Q: The target is the galactitol-specific PTS system IIB component from Bacillota: MGKVKIMCVCGTGIATSTVVHNGVANMCKKNNIEYEIIQCKSLEVKSKLNTFSPDLIVSTTTISTTTTIPIISGIAFLSGVGLEKVEEQIITALKQTLGVI

The starting nanobody, numbered sequentially along its chain, is: QVQLVESGGGLVQAGDSLTLSCAASGRTSDIETVGWFRQHPGKEREFVASIRWSDGDTYYADSVKGRFTISRDDVKNMVYLQMNSLKPEDTAVYYCAAAQYYTATGAAKYYSYWGQGTQVTVSS

The two are predicted to dock like this:
Amino acid sequence: MGKVKIMCVCGTGIATSTVVHNGVANMCKKNNIEYEIIQCKSLEVKSKLNTFSPDLIVSTTTISTTTTIPIISGIAFLSGVGLEKVEEQIITALKQTLGVI
Amino acid sequence: QVQLVESGGGLVQAGDSLTLSCAASGRTSDIETVGWFRQHPGKEREFVASIRWSDGDTYYADSVKGRFTISRDDVKNMVYLQMNSLKPEDTAVYYCAAAQYYTATGAAKYYSYWGQGTQVTVSS
Repeated sequence: MGKVKIMCVCGTGIATSTVVHNGVANMCKKNNIEYEIIQCKSLEVKSKLNTFSPDLIVSTTTISTTTTIPIISGIAFLSGVGLEKVEEQIITALKQTLGVI
Repeated sequence: QVQLVESGGGLVQAGDSLTLSCAASGRTSDIETVGWFRQHPGKEREFVASIRWSDGDTYYADSVKGRFTISRDDVKNMVYLQMNSLKPEDTAVYYCAAAQYYTATGAAKYYSYWGQGTQVTVSS
């Protein structure tokens, strides 16, 4: 099973980015999915899409750049509301990327 | 569980307009993206257009940009594809599809729910 590449986009401070990063990482580990995660700010998205080539974007801000990469809201990691739904969304997208579903 | 049913296909002349409809039912709160795909004879399904359920943001394949418009009625759980200036090259089976997350121009693999398809034939 391949390694997935995930880009976490946050428009706020380092603590917010860490919460989202750790939340996504924990979901990957729980589901036995090998992963690589980077954090980036909204202004970096276009360039990071080219250099990192992520399989999934998890974002707490609006992404204005057009992309074929799936985008999932990471707000649940900050609010604590809807974590079960966001996990389903993330894991479904990663499994679809890996071709296991 | 989400069910999608397409309608509105048919035979038209080049230059004509046609509107396709997609009715969504079931657990529609799980839908974040609705897309239209089409399949030409003997080929794989290709992306046509998508719309984000939450805000109506749209994206189009280059081959249909300026001619096709995707829209939604979130009260009726309907998605429409208005097809103008139709060409023989637009002849295909058109599929409505839905995904649980936002995927603008995404590959078919990201869409979990599919309709049965509706035939559009454009004669010259």

A: Every structure and binding outcome here is computed, not measured.

Q: The first mutant changes Tyr101 to Phe in the nanobody's CDR3. The tyrosine packs against target Pro70, Ile72 and Ala93 and hydrogen-bonds to Gln96. What happens?

A: Predicted binding is stronger, so this becomes the parent. Phe keeps the packing without the hydrogen bond, while binder Tyr110 gains contacts with target Gln96 and Thr97. This largely nonpolar patch may suit a ring with no hydroxyl to desolvate.

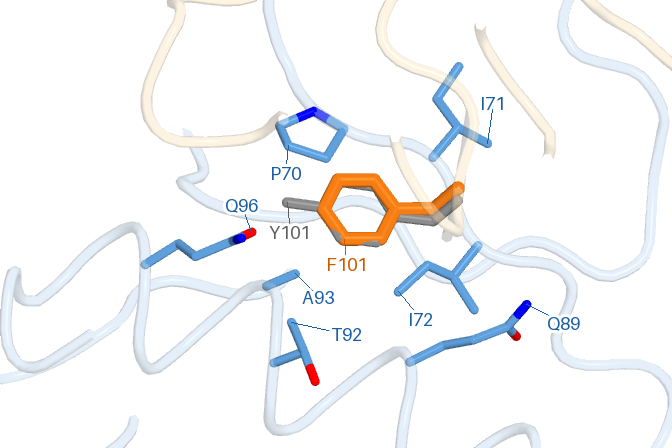
Tyr101 to Phe near target Pro70, Ile72, Ala93 and Gln96, with the old side chain gray, the new orange and target residues blue. Each close-up shows one of several predicted models, with close polar atoms joined by dashes; the text goes by what most predictions agree on, which may be fewer bonds.

Q: What about Thr105 to Leu with Tyr110 to Phe, both in CDR3? Thr105 grazes target Thr67 and Thr68; Tyr110 lies against Pro70, Gln96 and Thr97, hydrogen-bonding to the last.

A: The pair outperforms the parent in silico and is carried forward. Leu105 packs against target Thr66, and Phe110 keeps Pro70 and Gln96. Added nonpolar contact may help, but neither change can be credited alone.

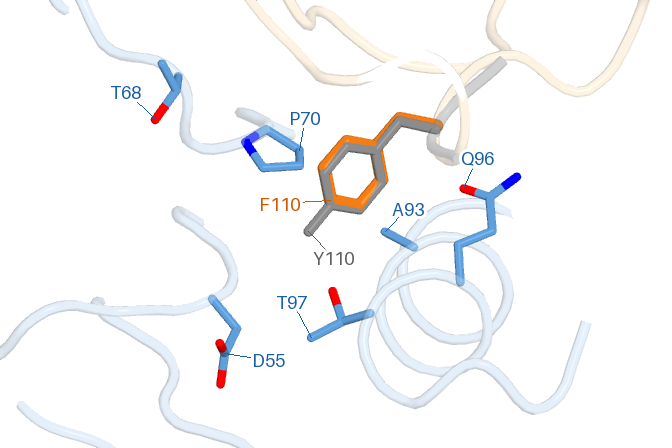
Tyr110 to Phe near target Pro70, Gln96 and Thr97.

Q: And Phe101 to Pro with Lys109 to Glu? Phe101 covers target Pro70, Ile72 and Ala93, while CDR3's Lys109 makes a backbone hydrogen bond to Gln96.

A: Predicted binding is far weaker, with no reliable pose. Losing the ring, constraining the backbone or reversing the charge could each be responsible.

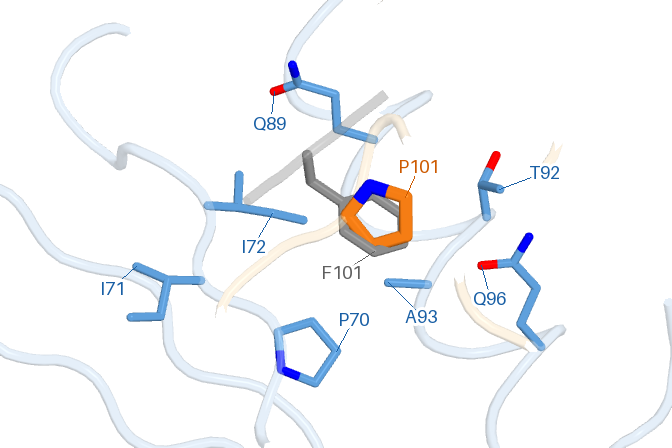
Phe101 to Pro, overlaid on the parent's pose, near target Pro70, Ile72 and Ala93.

Q: CDR3's Tyr102 rests on target Ile71, and their backbones hydrogen-bond. How does Tyr102 to Pro fare?

A: It underperforms badly in silico. Pro only brushes target Pro70, Ile71 and Gln89. Binder Gln100 loses its bond to target Glu88, though binder Glu32 gains a salt bridge to Lys85. Proline lacks both an aromatic ring and an amide hydrogen, so it probably cannot pair with this strand.

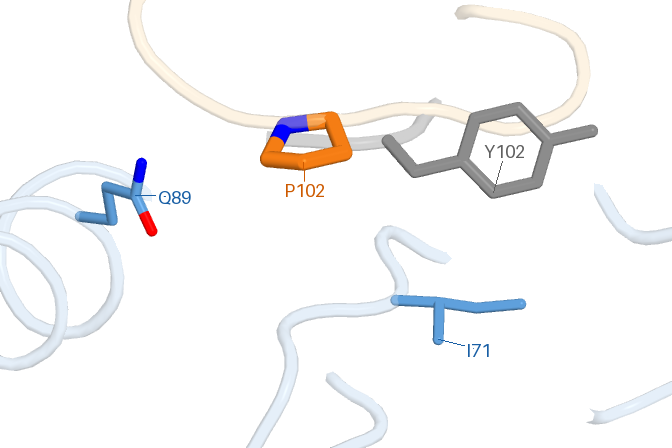
Tyr102 to Pro near target Ile71 and Gln89.

Q: What does Phe101 to Tyr do, on the same target patch of Pro70, Ile72 and Ala93?

A: It is predicted to impair binding sharply. The packing stays and the hydrogen bond to target Gln96 returns, but that bond apparently fails to repay the cost of placing a hydroxyl here.

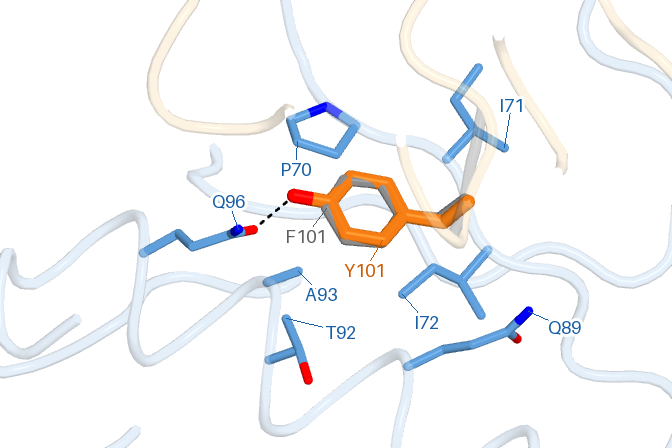
Phe101 to Tyr near target Pro70, Ile72, Ala93 and Gln96.

Q: And Phe101 to Val, against those same residues?

A: Predicted binding is much weaker. Val reaches target Pro70 and Ile72 but not Ala93, suggesting it is too small to cover the patch.

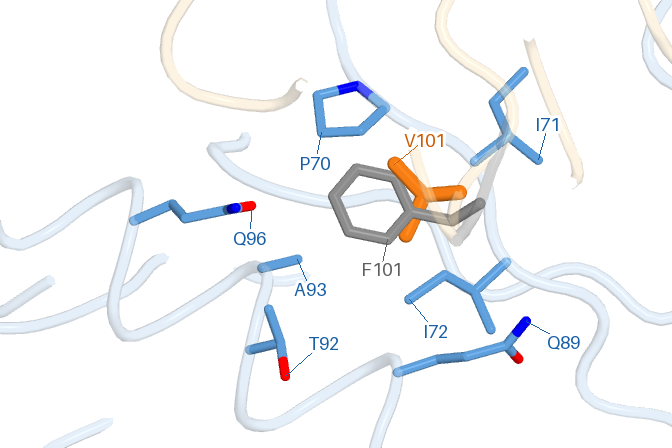
Phe101 to Val near target Pro70, Ile72 and Ala93.

Q: Next come Ser29 to Leu in CDR1 and Tyr59 to Gly in CDR2. Ser29 makes a backbone hydrogen bond to target Lys85, and Tyr59 leans on Thr66.

A: Predicted binding is essentially unchanged, and the parent stays. Leu29 hardly reaches target Lys85 and Gly59 has no lasting contact, so both original interactions look dispensable.

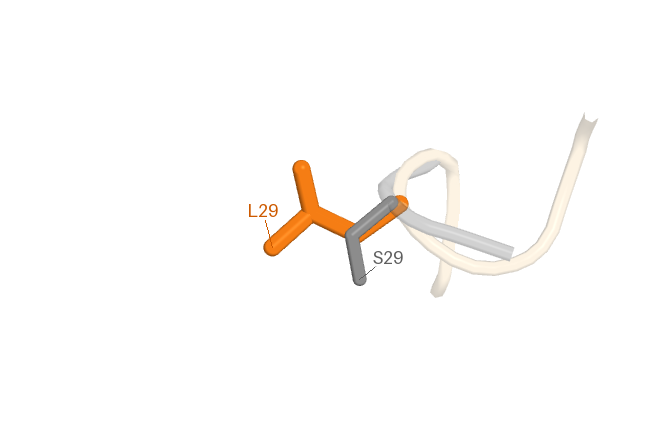
Ser29 to Leu, with no target residue close enough to draw.

Q: What about Ser29 to His with Lys109 to Tyr? The old residues make backbone hydrogen bonds to target Lys85 and Gln96, respectively.

A: This mutant falls far below the parent in silico and has no dependable pose. Ser29 has already tolerated replacement, which casts suspicion on losing Lys109, but neither change is isolated.

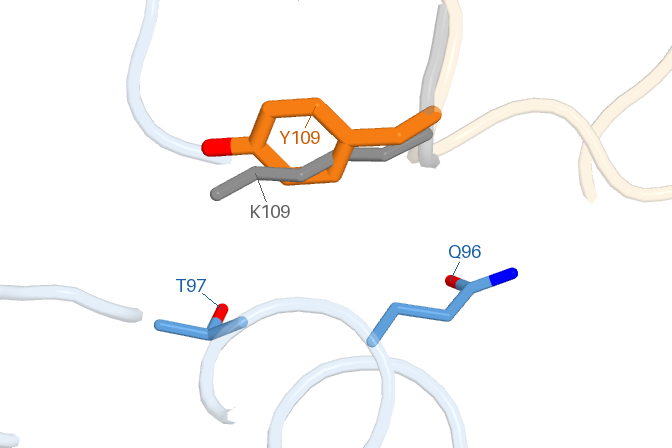
Lys109 to Tyr near target Gln96 and Thr97.

Q: CDR1's Glu32 only skims target Gln89. What follows from Glu32 to Trp?

A: Predicted binding drops steeply, although Trp packs against target Gln89 and binder Asp30 gains a salt bridge to Lys85. The contacts don't explain this; a large ring may simply suit this polar helix face poorly.

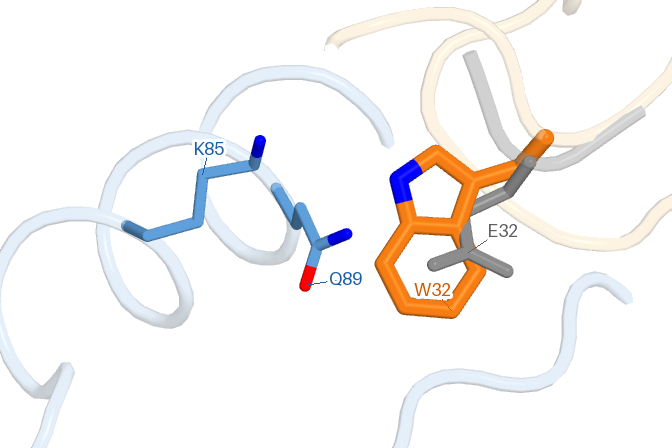
Glu32 to Trp near target Lys85 and Gln89.

Q: How about Tyr102 to Leu with Tyr111 to Thr? Tyr102 pairs with target Ile71, while CDR3's Tyr111 just brushes Gln96.

A: Together they are predicted to impair binding severely, and no convincing pose emerges. Either ring might support the loop's shape, and their effects cannot be separated here.

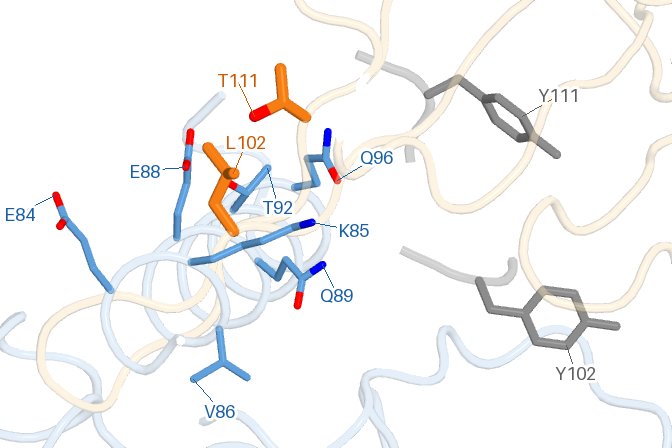
Tyr102 to Leu and Tyr111 to Thr, overlaid on the parent's pose, near target Lys85, Glu88, Gln89 and Gln96.

Q: CDR3's Ser112 hydrogen-bonds to target Gln96. What does Ser112 to Ile do?

A: It underperforms heavily in silico, leaving the pose uncertain. Ile has no hydroxyl to offer and may crowd the target helix.

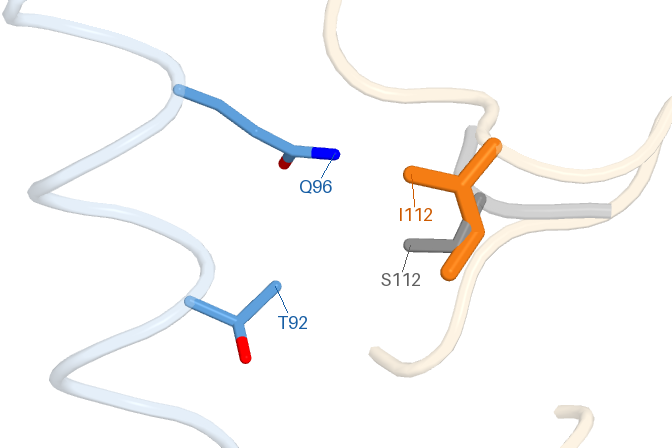
Ser112 to Ile near target Thr92 and Gln96.

Q: And Ala104 to Gln, where the CDR3 alanine has no consistent target contact?

A: Predicted binding is far stronger, making this the new parent. Gln packs against target Thr66 and hydrogen-bonds to Thr67's backbone. Binder Leu105 also pairs backbones with Thr67, and binder Glu32 forms a salt bridge to target Lys85. The longer, polar side chain probably anchors CDR3 along this threonine-rich loop.

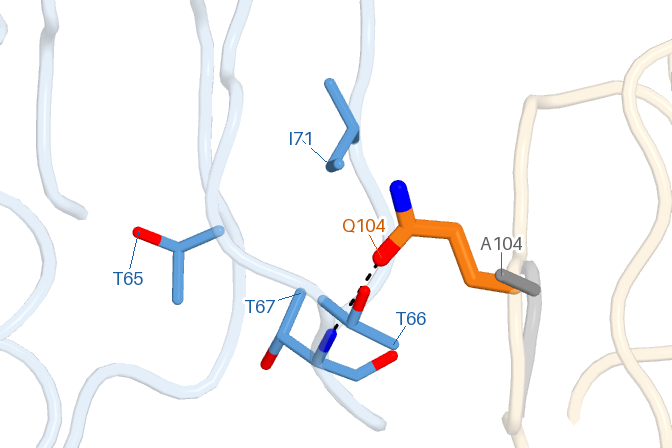
Ala104 to Gln near target Thr65, Thr66 and Thr67.

Q: What about Phe101 to Met with Phe110 to Trp? Phe101 contacts target Pro70, Ile72 and Ala93; Phe110 contacts Pro70 and Gln96.

A: The mutant greatly underperforms in silico. Met keeps the same partners and Trp adds target Ala93 and Thr97, but binder Leu105 loses its backbone bond to Thr67 and its packing on Thr68. Either change may shift CDR3 away from that loop.

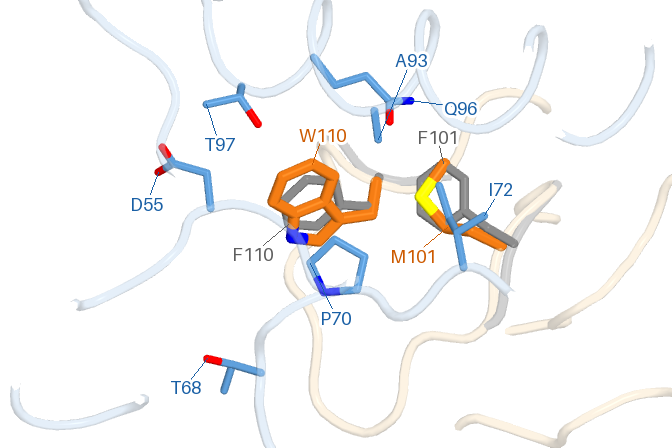
Phe101 to Met and Phe110 to Trp near target Pro70, Ile72, Ala93 and Gln96.

Q: And Ser29 to Asp with Ser112 to His? Ser29 now only grazes target Lys85, while Ser112 bonds to Gln96.

A: Predicted binding is much weaker, with no trustworthy pose. Crowding at position 112 would fit the Ile result, though Asp29 may contribute.

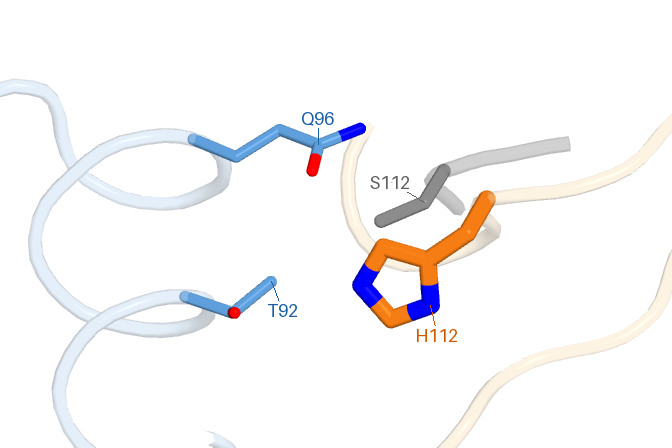
Ser112 to His near target Thr92 and Gln96.

Q: Tyr111 makes only glancing contact with target Gln96. How does Tyr111 to Leu fare?

A: It is predicted to impair binding markedly. Leu makes no stable target contact, and two links disappear: binder Glu32 to target Lys85, and binder Leu105 to target Thr67. The tyrosine probably helps hold the binder's loops in position.

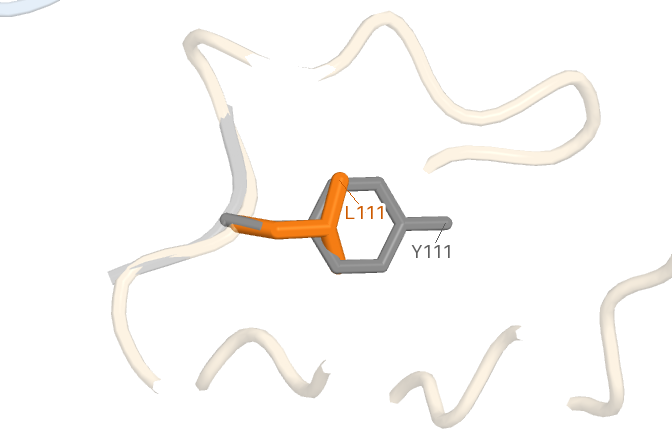
Tyr111 to Leu, with no target residue close enough to draw.

Q: What about Tyr102 to Trp with Ser112 to Thr, whose target partners are Ile71 and Gln96, respectively?

A: In silico, the pair trails the parent by a wide margin. Both new residues keep those interactions, yet binder Leu105 loses its hold on target Thr67 and Thr68. Extra bulk at either site may displace the loop.

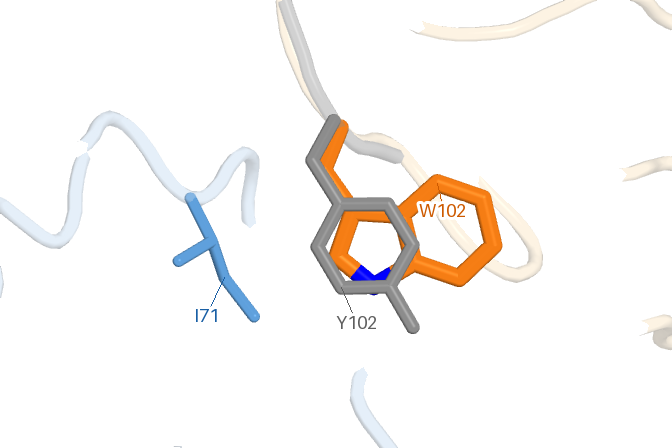
Tyr102 to Trp beside target Ile71.

Q: Which design is best overall?

A: The one carrying Tyr101 to Phe, Ala104 to Gln, Thr105 to Leu and Tyr110 to Phe. It far outperforms the start in silico, with a confidently modelled interface.

Its sequence is: QVQLVESGGGLVQAGDSLTLSCAASGRTSDIETVGWFRQHPGKEREFVASIRWSDGDTYYADSVKGRFTISRDDVKNMVYLQMNSLKPEDTAVYYCAAAQFYTQLGAAKFYSYWGQGTQVTVSS

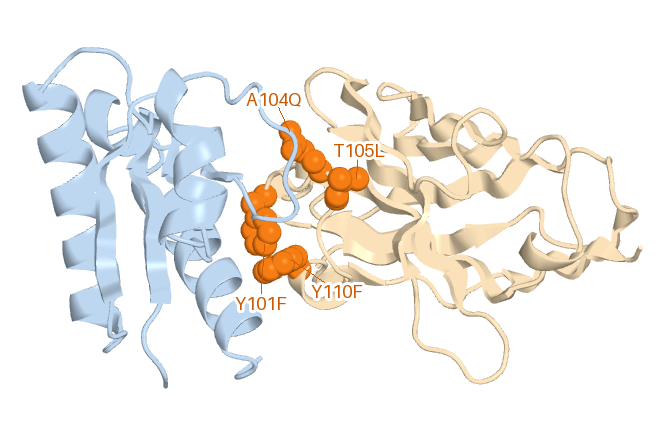
The final complex, with the target pale blue, the binder pale orange and side chains that differ from the start as orange spheres.

Q: What does this target want from a binder?

A: The predictions favor an interface carried by CDR3. Phe101 covers the target's nonpolar Pro70, Ile72 and Ala93, with Phe110 alongside, and Tyr102 pairs backbones with target Ile71. A polar Gln104 and an aliphatic Leu105 grip the target loop from Thr66 to Thr68.

Along the target helix, they favor polar partners: binder Glu32 for Lys85, Gln100 for Glu88 and Gln89, and a small Ser112, plus Lys109's backbone, for Gln96. Binder Tyr111 is worth keeping despite its slight contact, while Ser29 and Tyr59 appear more permissive.

They disfavor a hydroxyl or a small side chain at binder position 101, proline at 102, bulk at 32 or 112, and changes that loosen Leu105 from the target loop, even when they add contacts elsewhere.